The target was an SsgA family sporulation and cell division protein from Pseudonocardiaceae.

Target sequence: MAANTVRQERFIDLLSERAPVLSRWSYSPDEPYSITVEFQTSPDDWITWVFARDLLLAGLQAPAGVGDVRFVPFEDEGDRLLLFQVESDQGRASWFLNRDDAEEFATMTLDAVPVGAESEHFDMDALIAGLTDV

Starting binder sequence: MKEELKEALEKLKDYFENLFLFDDLEVDVDEDEDGNIEIYFYLDKDDPPDIYMSIKNGKPPHIIFVRRRR

Predicted structure:
């Protein structure tokens, strides 16, 4: 049975603006290591980010990042939040997400493709065996 | 470096180059005394790594990356 693409659409808060930003989250078993997020910056403009599912999973439990990007879980006045932060020479952009929504999305991706089953789509076990063979 | 290892690294590099739409990732591999492998992929060697992969015996690989897609 082929697993379906997982999708979620949510408004999220950009720190430097007071208006919510529409985001679209997707995960496909055909690209099992990756999550795609699209952020609407204007009626006709979107920014797309692709990141490791493992980054989101780690970031839901503790601060996690790679390069100039990180996820940080926290609470603010009882609200469970997730900070998504990008940093560059020109400055920093941060989005606050509802952490329950992010956990729900992550769970749906794990229902579609459990951790460790990703290699069925990319033959990663064969590659790893080549890397670890004595 | 074993030929099998070199082939596996090239396949991983190709996978991420296609995912990131980028031609020429640089790769560093580190292996500790316990045989755990850490692999770092760079768009630019002077920047922090863009992709991190950790392989420990008996565990699924741990892969971390982020990329803005144009």
């Amino acid at each position: 049975m082929a697993a379906n693409t997982v999708r979620q659409e949510r408004f999220i808060d950009l720190l430097s603006e007071r208006a919510p930003v529409l985001s679209r989250w997707s995960y496909s078993p055909d690209e099992p290591y990756s999550i795609t997020v699209e952020f609407q910056t204007s009626p006709d403009d979107w920014i797309t980010w692709v990141f490791a599912r493992d980054l989101l999973l780690a970031g839901l439990q503790a601060p996690a990042g790679v390069g100039d990007v990180r996820f940080v879980p926290f609470e603010d006045e009882g609200d469970r939040l997730l900070l998504f932060q990008v940093e560059s020479d020109q400055g920093r952009a941060s989005w606050f997400l509802n952490r329950d929504d992010a956990e729900e999305f992550a769970t749906m991706t794990l229902d579609a493709v459990p951790v460790g089953a990703e290699s069925e789509h990319f033959d990663m076990d064969a590659l790893i065996a080549g890397l670890t063979d004595v | 470096m074993k030929e099998e290892l070199k082939e596996a690294l090239e396949k991983l590099k190709d996978y991420f180059e296609n995912l990131f739409l980028f031609d020429d990732l640089e790769v560093d591999v580190d292996e500790d005394e316990d045989g755990n492998i850490e692999i770092y992929f760079y768009l630019d060697k002077d920047d922090p790594p863009d992709i991190y992969m950790s392989i420990k015996n008996g565990k699924p690989p741990h892969i971390i990356f982020v990329r803005r897609r144009r």

Nothing here was measured, and all structures and effects on binding came from computational prediction.

The first mutant, D50E/R67K, swapped two binder strand residues while keeping their charges. Neither had contacts to assign, since the starting design could not be placed reliably on the target. The pair was expected to reduce affinity, and the start remained the running best. The mutant had no dependable pose either, leaving no structural explanation.

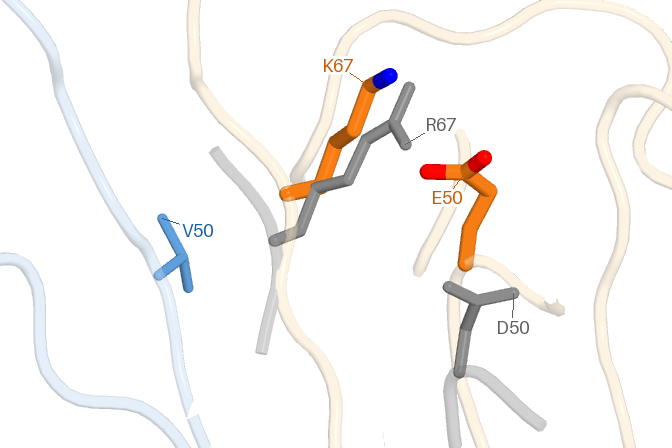
R67K and D50E near target V50, with old side chains in gray, new ones in orange and target residues in blue. In every panel, a dashed line is a polar contact in that particular model; some don't hold up in repeat predictions, and the text doesn't count them.

L19I/I63R changed the binder's first helix and fourth strand, again with no known contacts to begin with. Affinity was expected to fall, and the mutant was dropped. It added a charge at position 63, but its placement was too uncertain to show whether that mattered.

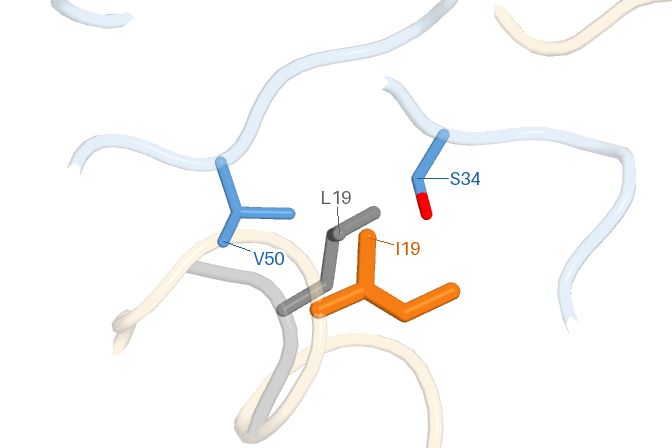
L19I near target S34 and V50, with the old binder overlaid on the new pose.

Y15F/L19V/M53E altered two helix residues and one in the third strand, none with established partners. This too was expected to reduce affinity and was set aside. With the binding mode still unresolved, the three effects could not be separated.

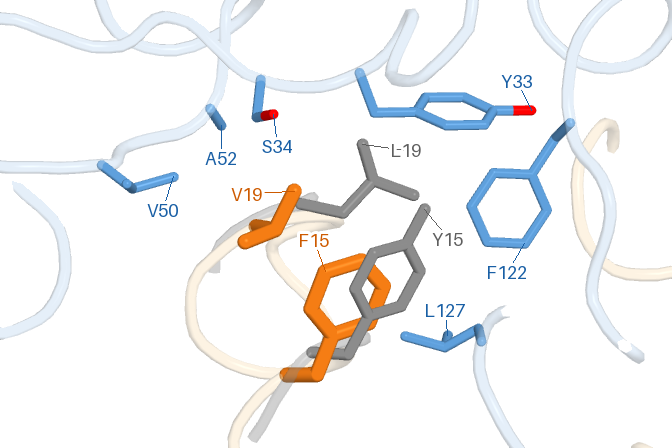
L19V and Y15F near target Y33, V50 and F122, with the old binder overlaid on the new pose.

N57K/R69L changed a loop residue and one in the fifth strand, whose contacts were likewise unknown. The mutant was expected to enhance affinity and became the running best. A credible pose emerged, with binder L69 making a backbone hydrogen bond to target T48 and lying against target T48 and V50, while K57 found no lasting partner. Leucine plausibly suited this strand surface better than a charged arginine, although it was not tested alone.

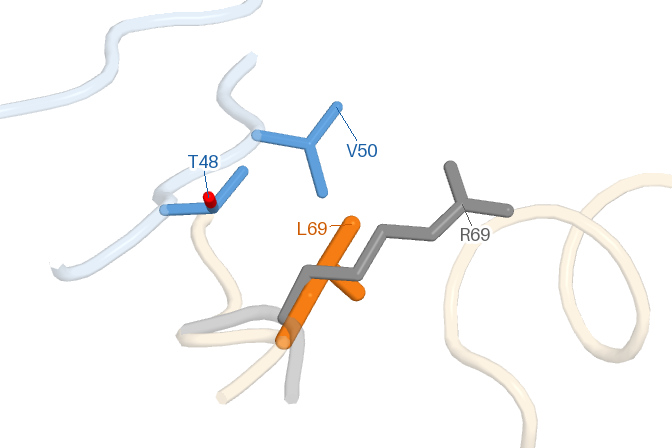
R69L beside target T48 and V50.

In L5M/V66G, the binder's helix residue L5 had touched target L131, and its fifth-strand V66 had rested on target W49, F51, V66 and V69. The prediction was enhanced affinity, so both mutations were kept. M5 still touched L131, and G66 made a backbone hydrogen bond to target D68. Binder F20 also reached target V50, while binder D50 came near the similarly charged D68. Glycine may have let the backbone settle closer, making up for the lost packing.

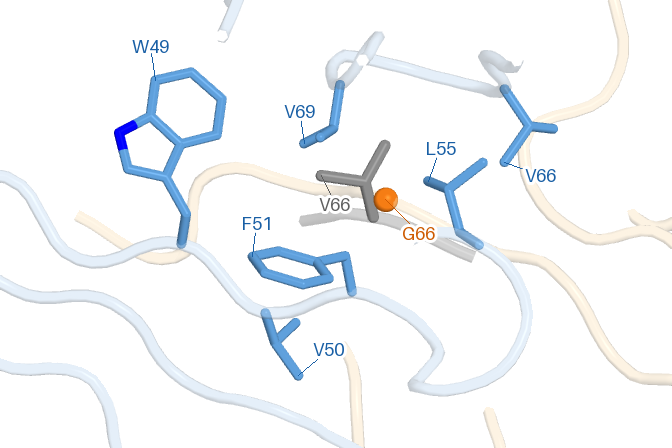
V66G among target W49, F51, V66 and V69.

M5L/D28E/D50V came next. Binder M5 had contacted target L131, first-strand D28 had no regular partner, and third-strand D50 lay on target G67, near D68. A large reduction in affinity was expected, and the running best stood. The pose became unreliable. Since L5 had been compatible with a pose earlier, suspicion fell more on the other two mutations.

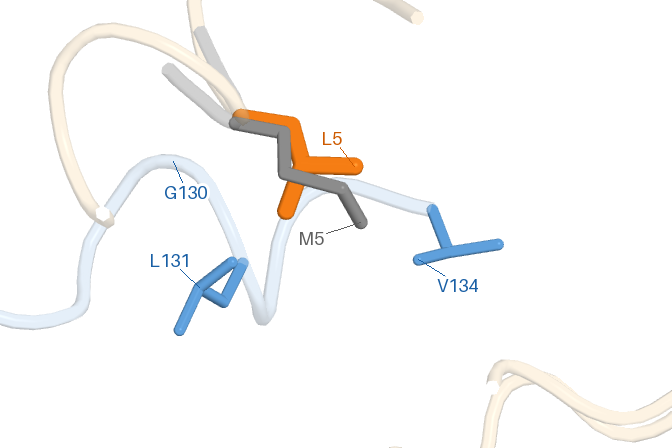
M5L near target G130, L131 and V134.

Y15S/I64F/R67F replaced three interface residues. Binder Y15 had packed against target F122, M124 and L127, I64 against L55 and V66, and R67 had bonded through its backbone to V50. The combination was expected to reduce affinity and was not kept. F64 added contact with target D54 and F67 with V50, but S15 retained only L127, and binder K11 and F20 lost their grip on L127 and V50. Stripping the ring from a hydrophobic patch probably outweighed the gains.

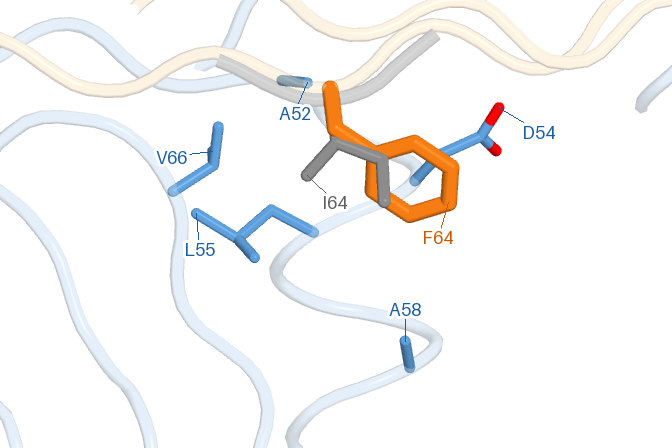
I64F beside target D54, L55 and V66.

D50V/I55L changed the third strand, where binder D50 sat by target G67 and D68 and binder I55 touched I128. Affinity was expected to drop sharply, so the mutant was discarded. V50 only grazed target V66, whereas L55 spread across I128, L131 and T132. Target M124 lost binder Y15 and gained P61. That rearrangement may have been costly, but the contacts gave no clear cause.

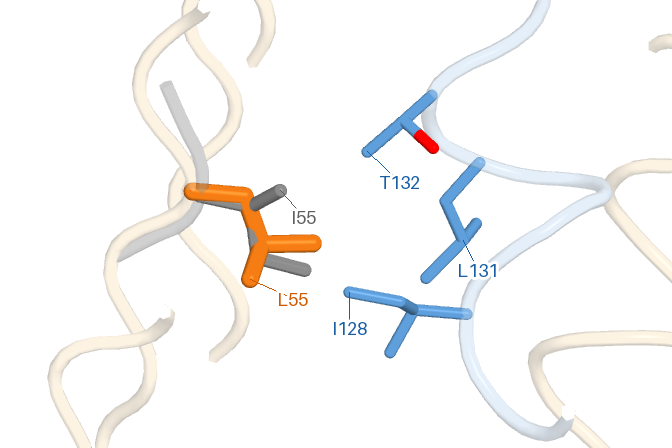
I55L against target I128, L131 and T132.

D23E/D50V paired the same change at D50, the neighbor of target G67 and D68, with one at a loop residue that had no steady partner. It was expected to reduce affinity greatly and was also dropped. E23 stayed free, binder V50 touched G67, and binder R67 gained a salt bridge to D68. Removing a like-charge pair looked favorable, so the contacts did not account for the result. The aspartate may have supported the binder's own fold.

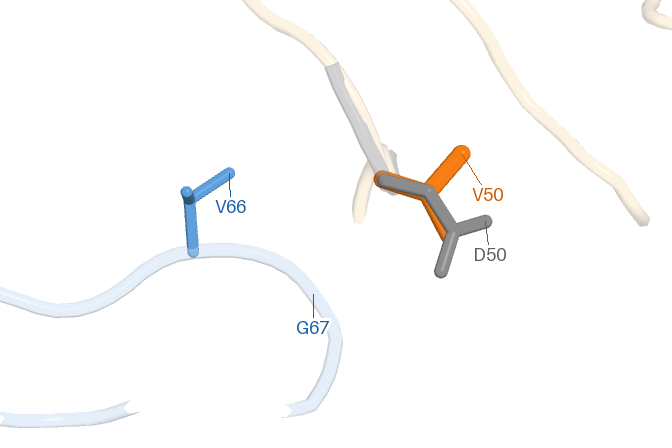
D50V near target V66 and G67.

A8Y/D50N enlarged a helix alanine that touched target L131 and neutralized the aspartate beside G67. The expected loss of affinity was large, and the running best was unchanged. Y8 covered target L127, G130 and L131, while N50 made only glancing contacts. Binder M5 and I37 lost L131, and L12 moved from I128 to M124, although M53 and I55 gained contacts nearby. The bulky ring may have disturbed the helix packing, but losing D50 could also have been responsible.

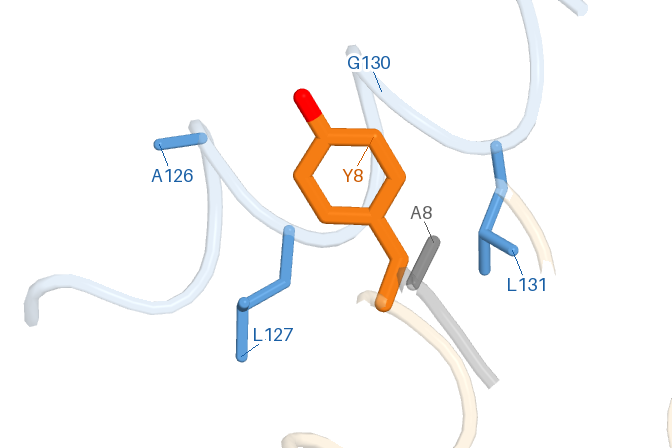
A8Y against target L127, G130 and L131.

Y15I/I63Y targeted two residues that shared target M124. Binder Y15 also touched F122 and L127, while I63 touched Y33 and made a backbone hydrogen bond to D54. The mutant was expected to reduce affinity severely and was rejected. No trustworthy pose remained, suggesting that this region needed particular shapes as well as hydrophobicity.

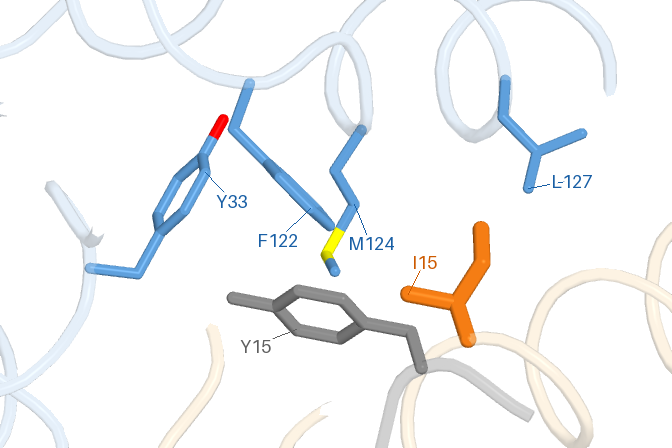
Y15I near target F122, M124 and L127.

In L12Q/F65L, helix residue L12 had leaned on target L127 and I128. Loop residue F65 had covered target S34, V50, F51 and A52, with a backbone bond to A52. Much lower affinity was expected, and neither mutation was retained. The binder could no longer be placed with confidence, perhaps because one hydrophobic anchor had turned polar while another had shrunk.

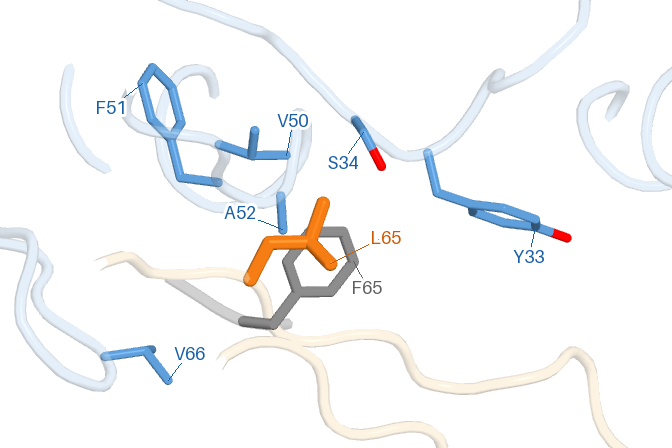
F65L near target S34, V50, F51 and A52.

I39L/I63K changed a second-strand residue that brushed target L131 and the isoleucine set against Y33 and M124. This was expected to cut affinity heavily, so the running best held. The pose again became uncertain. Lysine's charge was a likely poor match for those ring and methionine surfaces, though I39L could have contributed.

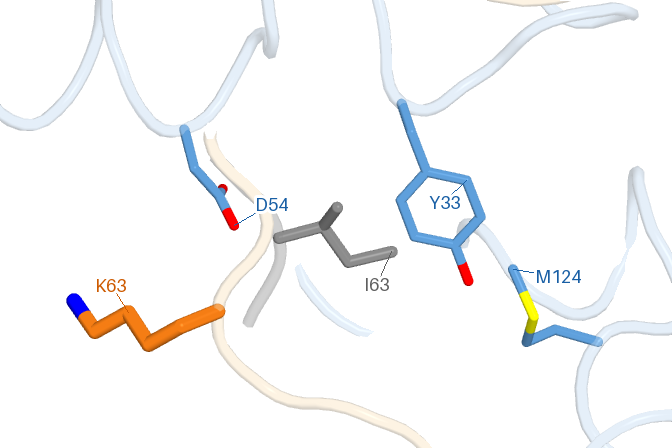
I63K near target Y33, D54 and M124.

Y15F/F65Y removed a hydroxyl from the binder ring on target F122, M124 and L127, and added one to the ring on S34, V50, F51 and A52. A steep fall in affinity was expected, and the mutant was abandoned. F15 kept the same partners. Y65 hydrogen bonded to target S34 and the Y33 backbone but stopped packing on V50, and binder R67 formed a salt bridge with D68. The new bonds may not have repaid the cost of burying a hydroxyl.

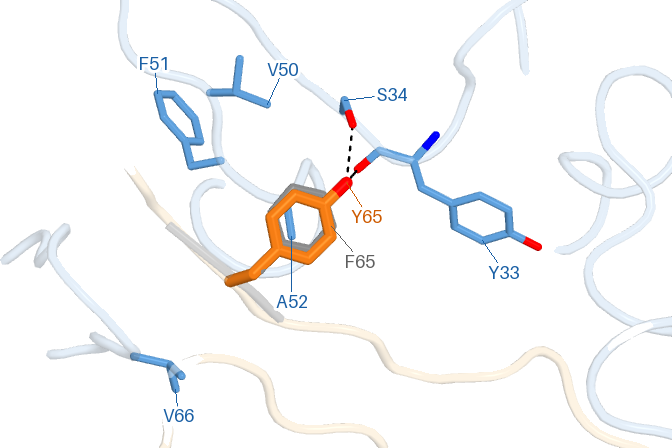
F65Y among target Y33, S34, V50, F51 and A52.

L19R/H62K/I64F involved a helix leucine that only skimmed target E31, S34 and V50, and two fourth-strand residues. Binder H62 had hydrogen bonded to target D54, and I64 had packed against L55 and V66. The trio was expected to enhance affinity and took over as the running best. R19 formed a salt bridge with target E31, K62 made only light contact with D54, and F64 covered D54, L55 and V66. Binder F20 also reached target S34. The charge pairing and broader ring were plausible gains, but neither was isolated, and F64 had already appeared in a losing mutant.

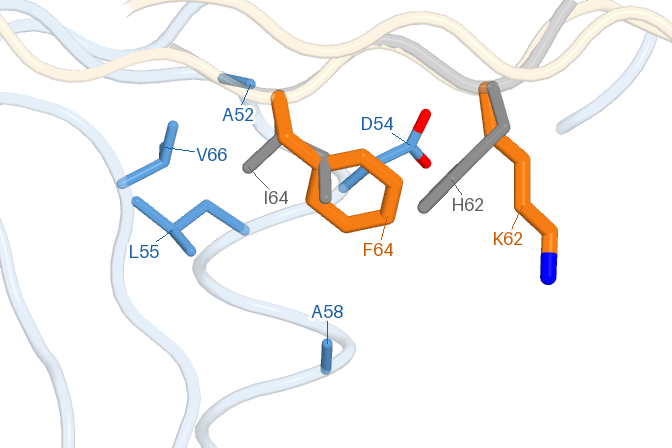
I64F and H62K near target D54, L55 and V66.

F65Y/L69Y put tyrosines where binder F65 had packed on target V50, F51 and A52, and L69 on T48 and V50. Affinity was expected to be far lower, and both mutations were left behind. Y69 kept the leucine's contacts, while Y65 kept its packing and hydrogen bonded to target S34, which binder F20 no longer touched. As both Y65 mutants fared badly, the hydroxyl was the likelier problem.

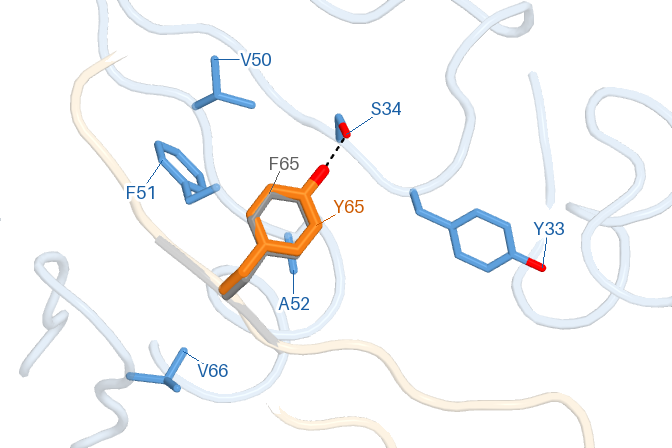
F65Y near target S34, V50, F51 and A52.

L9I/E31L changed a helix residue resting on target L131 and a first-strand residue with no stable target contact. The pair was expected to enhance affinity and became the running best. I9 only just reached L131, and binder L31 stayed off the interface, so the contacts did not explain the gain. Better packing within the binder was one possibility.

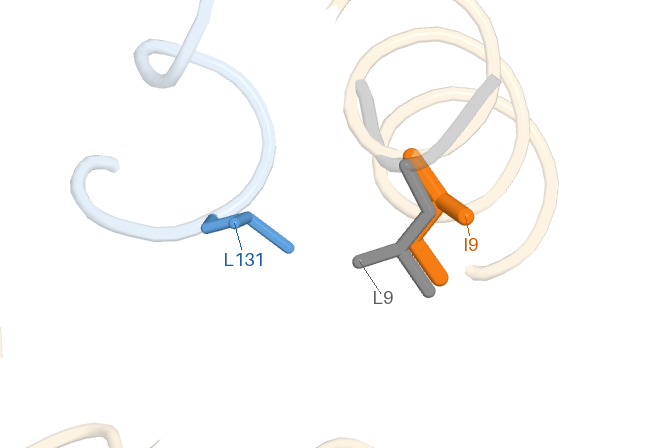
L9I beside target L131.

That mutant was the best overall, carrying L5M/L9I/L19R/E31L/N57K/H62K/I64F/V66G/R69L. It had a confidently modelled interface and was expected to have far higher affinity than the start.

Final binder sequence: MKEEMKEAIEKLKDYFENRFLFDDLEVDVDLDEDGNIEIYFYLDKDDPPDIYMSIKKGKPPKIFFGRRLR

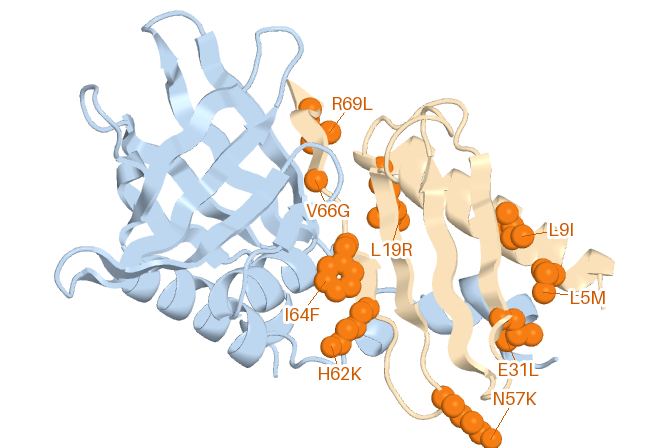
The final complex, with the target in pale blue, the binder in pale orange and the mutated side chains as orange spheres.

For this target, the predictions favored a binder that engaged two surfaces. One was the target strand from T48 to A52, which took backbone hydrogen bonds from binder F65, R67, L69 and R70. The preferred side chains there were phenylalanine at 65 and leucine at 69, with glycine at 66 bonding to the backbone of target V66 and D68. Binder F20 added packing on target V50, and F64 covered target L55 and V66.

The other was the hydrophobic stretch from target F122 to T132. It favored nonpolar residues at binder positions 5, 12, 37, 39 and 55, a small alanine at 8, tyrosine at 15 and isoleucine at 63. At its edge, binder R19 offered a positive charge to target E31.

The predictions argued against polar or charged residues at binder 12 and 63, a large ring at 8 or 63, tyrosine or leucine at 65, and replacing Y15. They also favored keeping binder D50 despite its closeness to target D68, since every mutant lacking it fared worse. All of these mutations were tested in combination, so each preference remained an inference.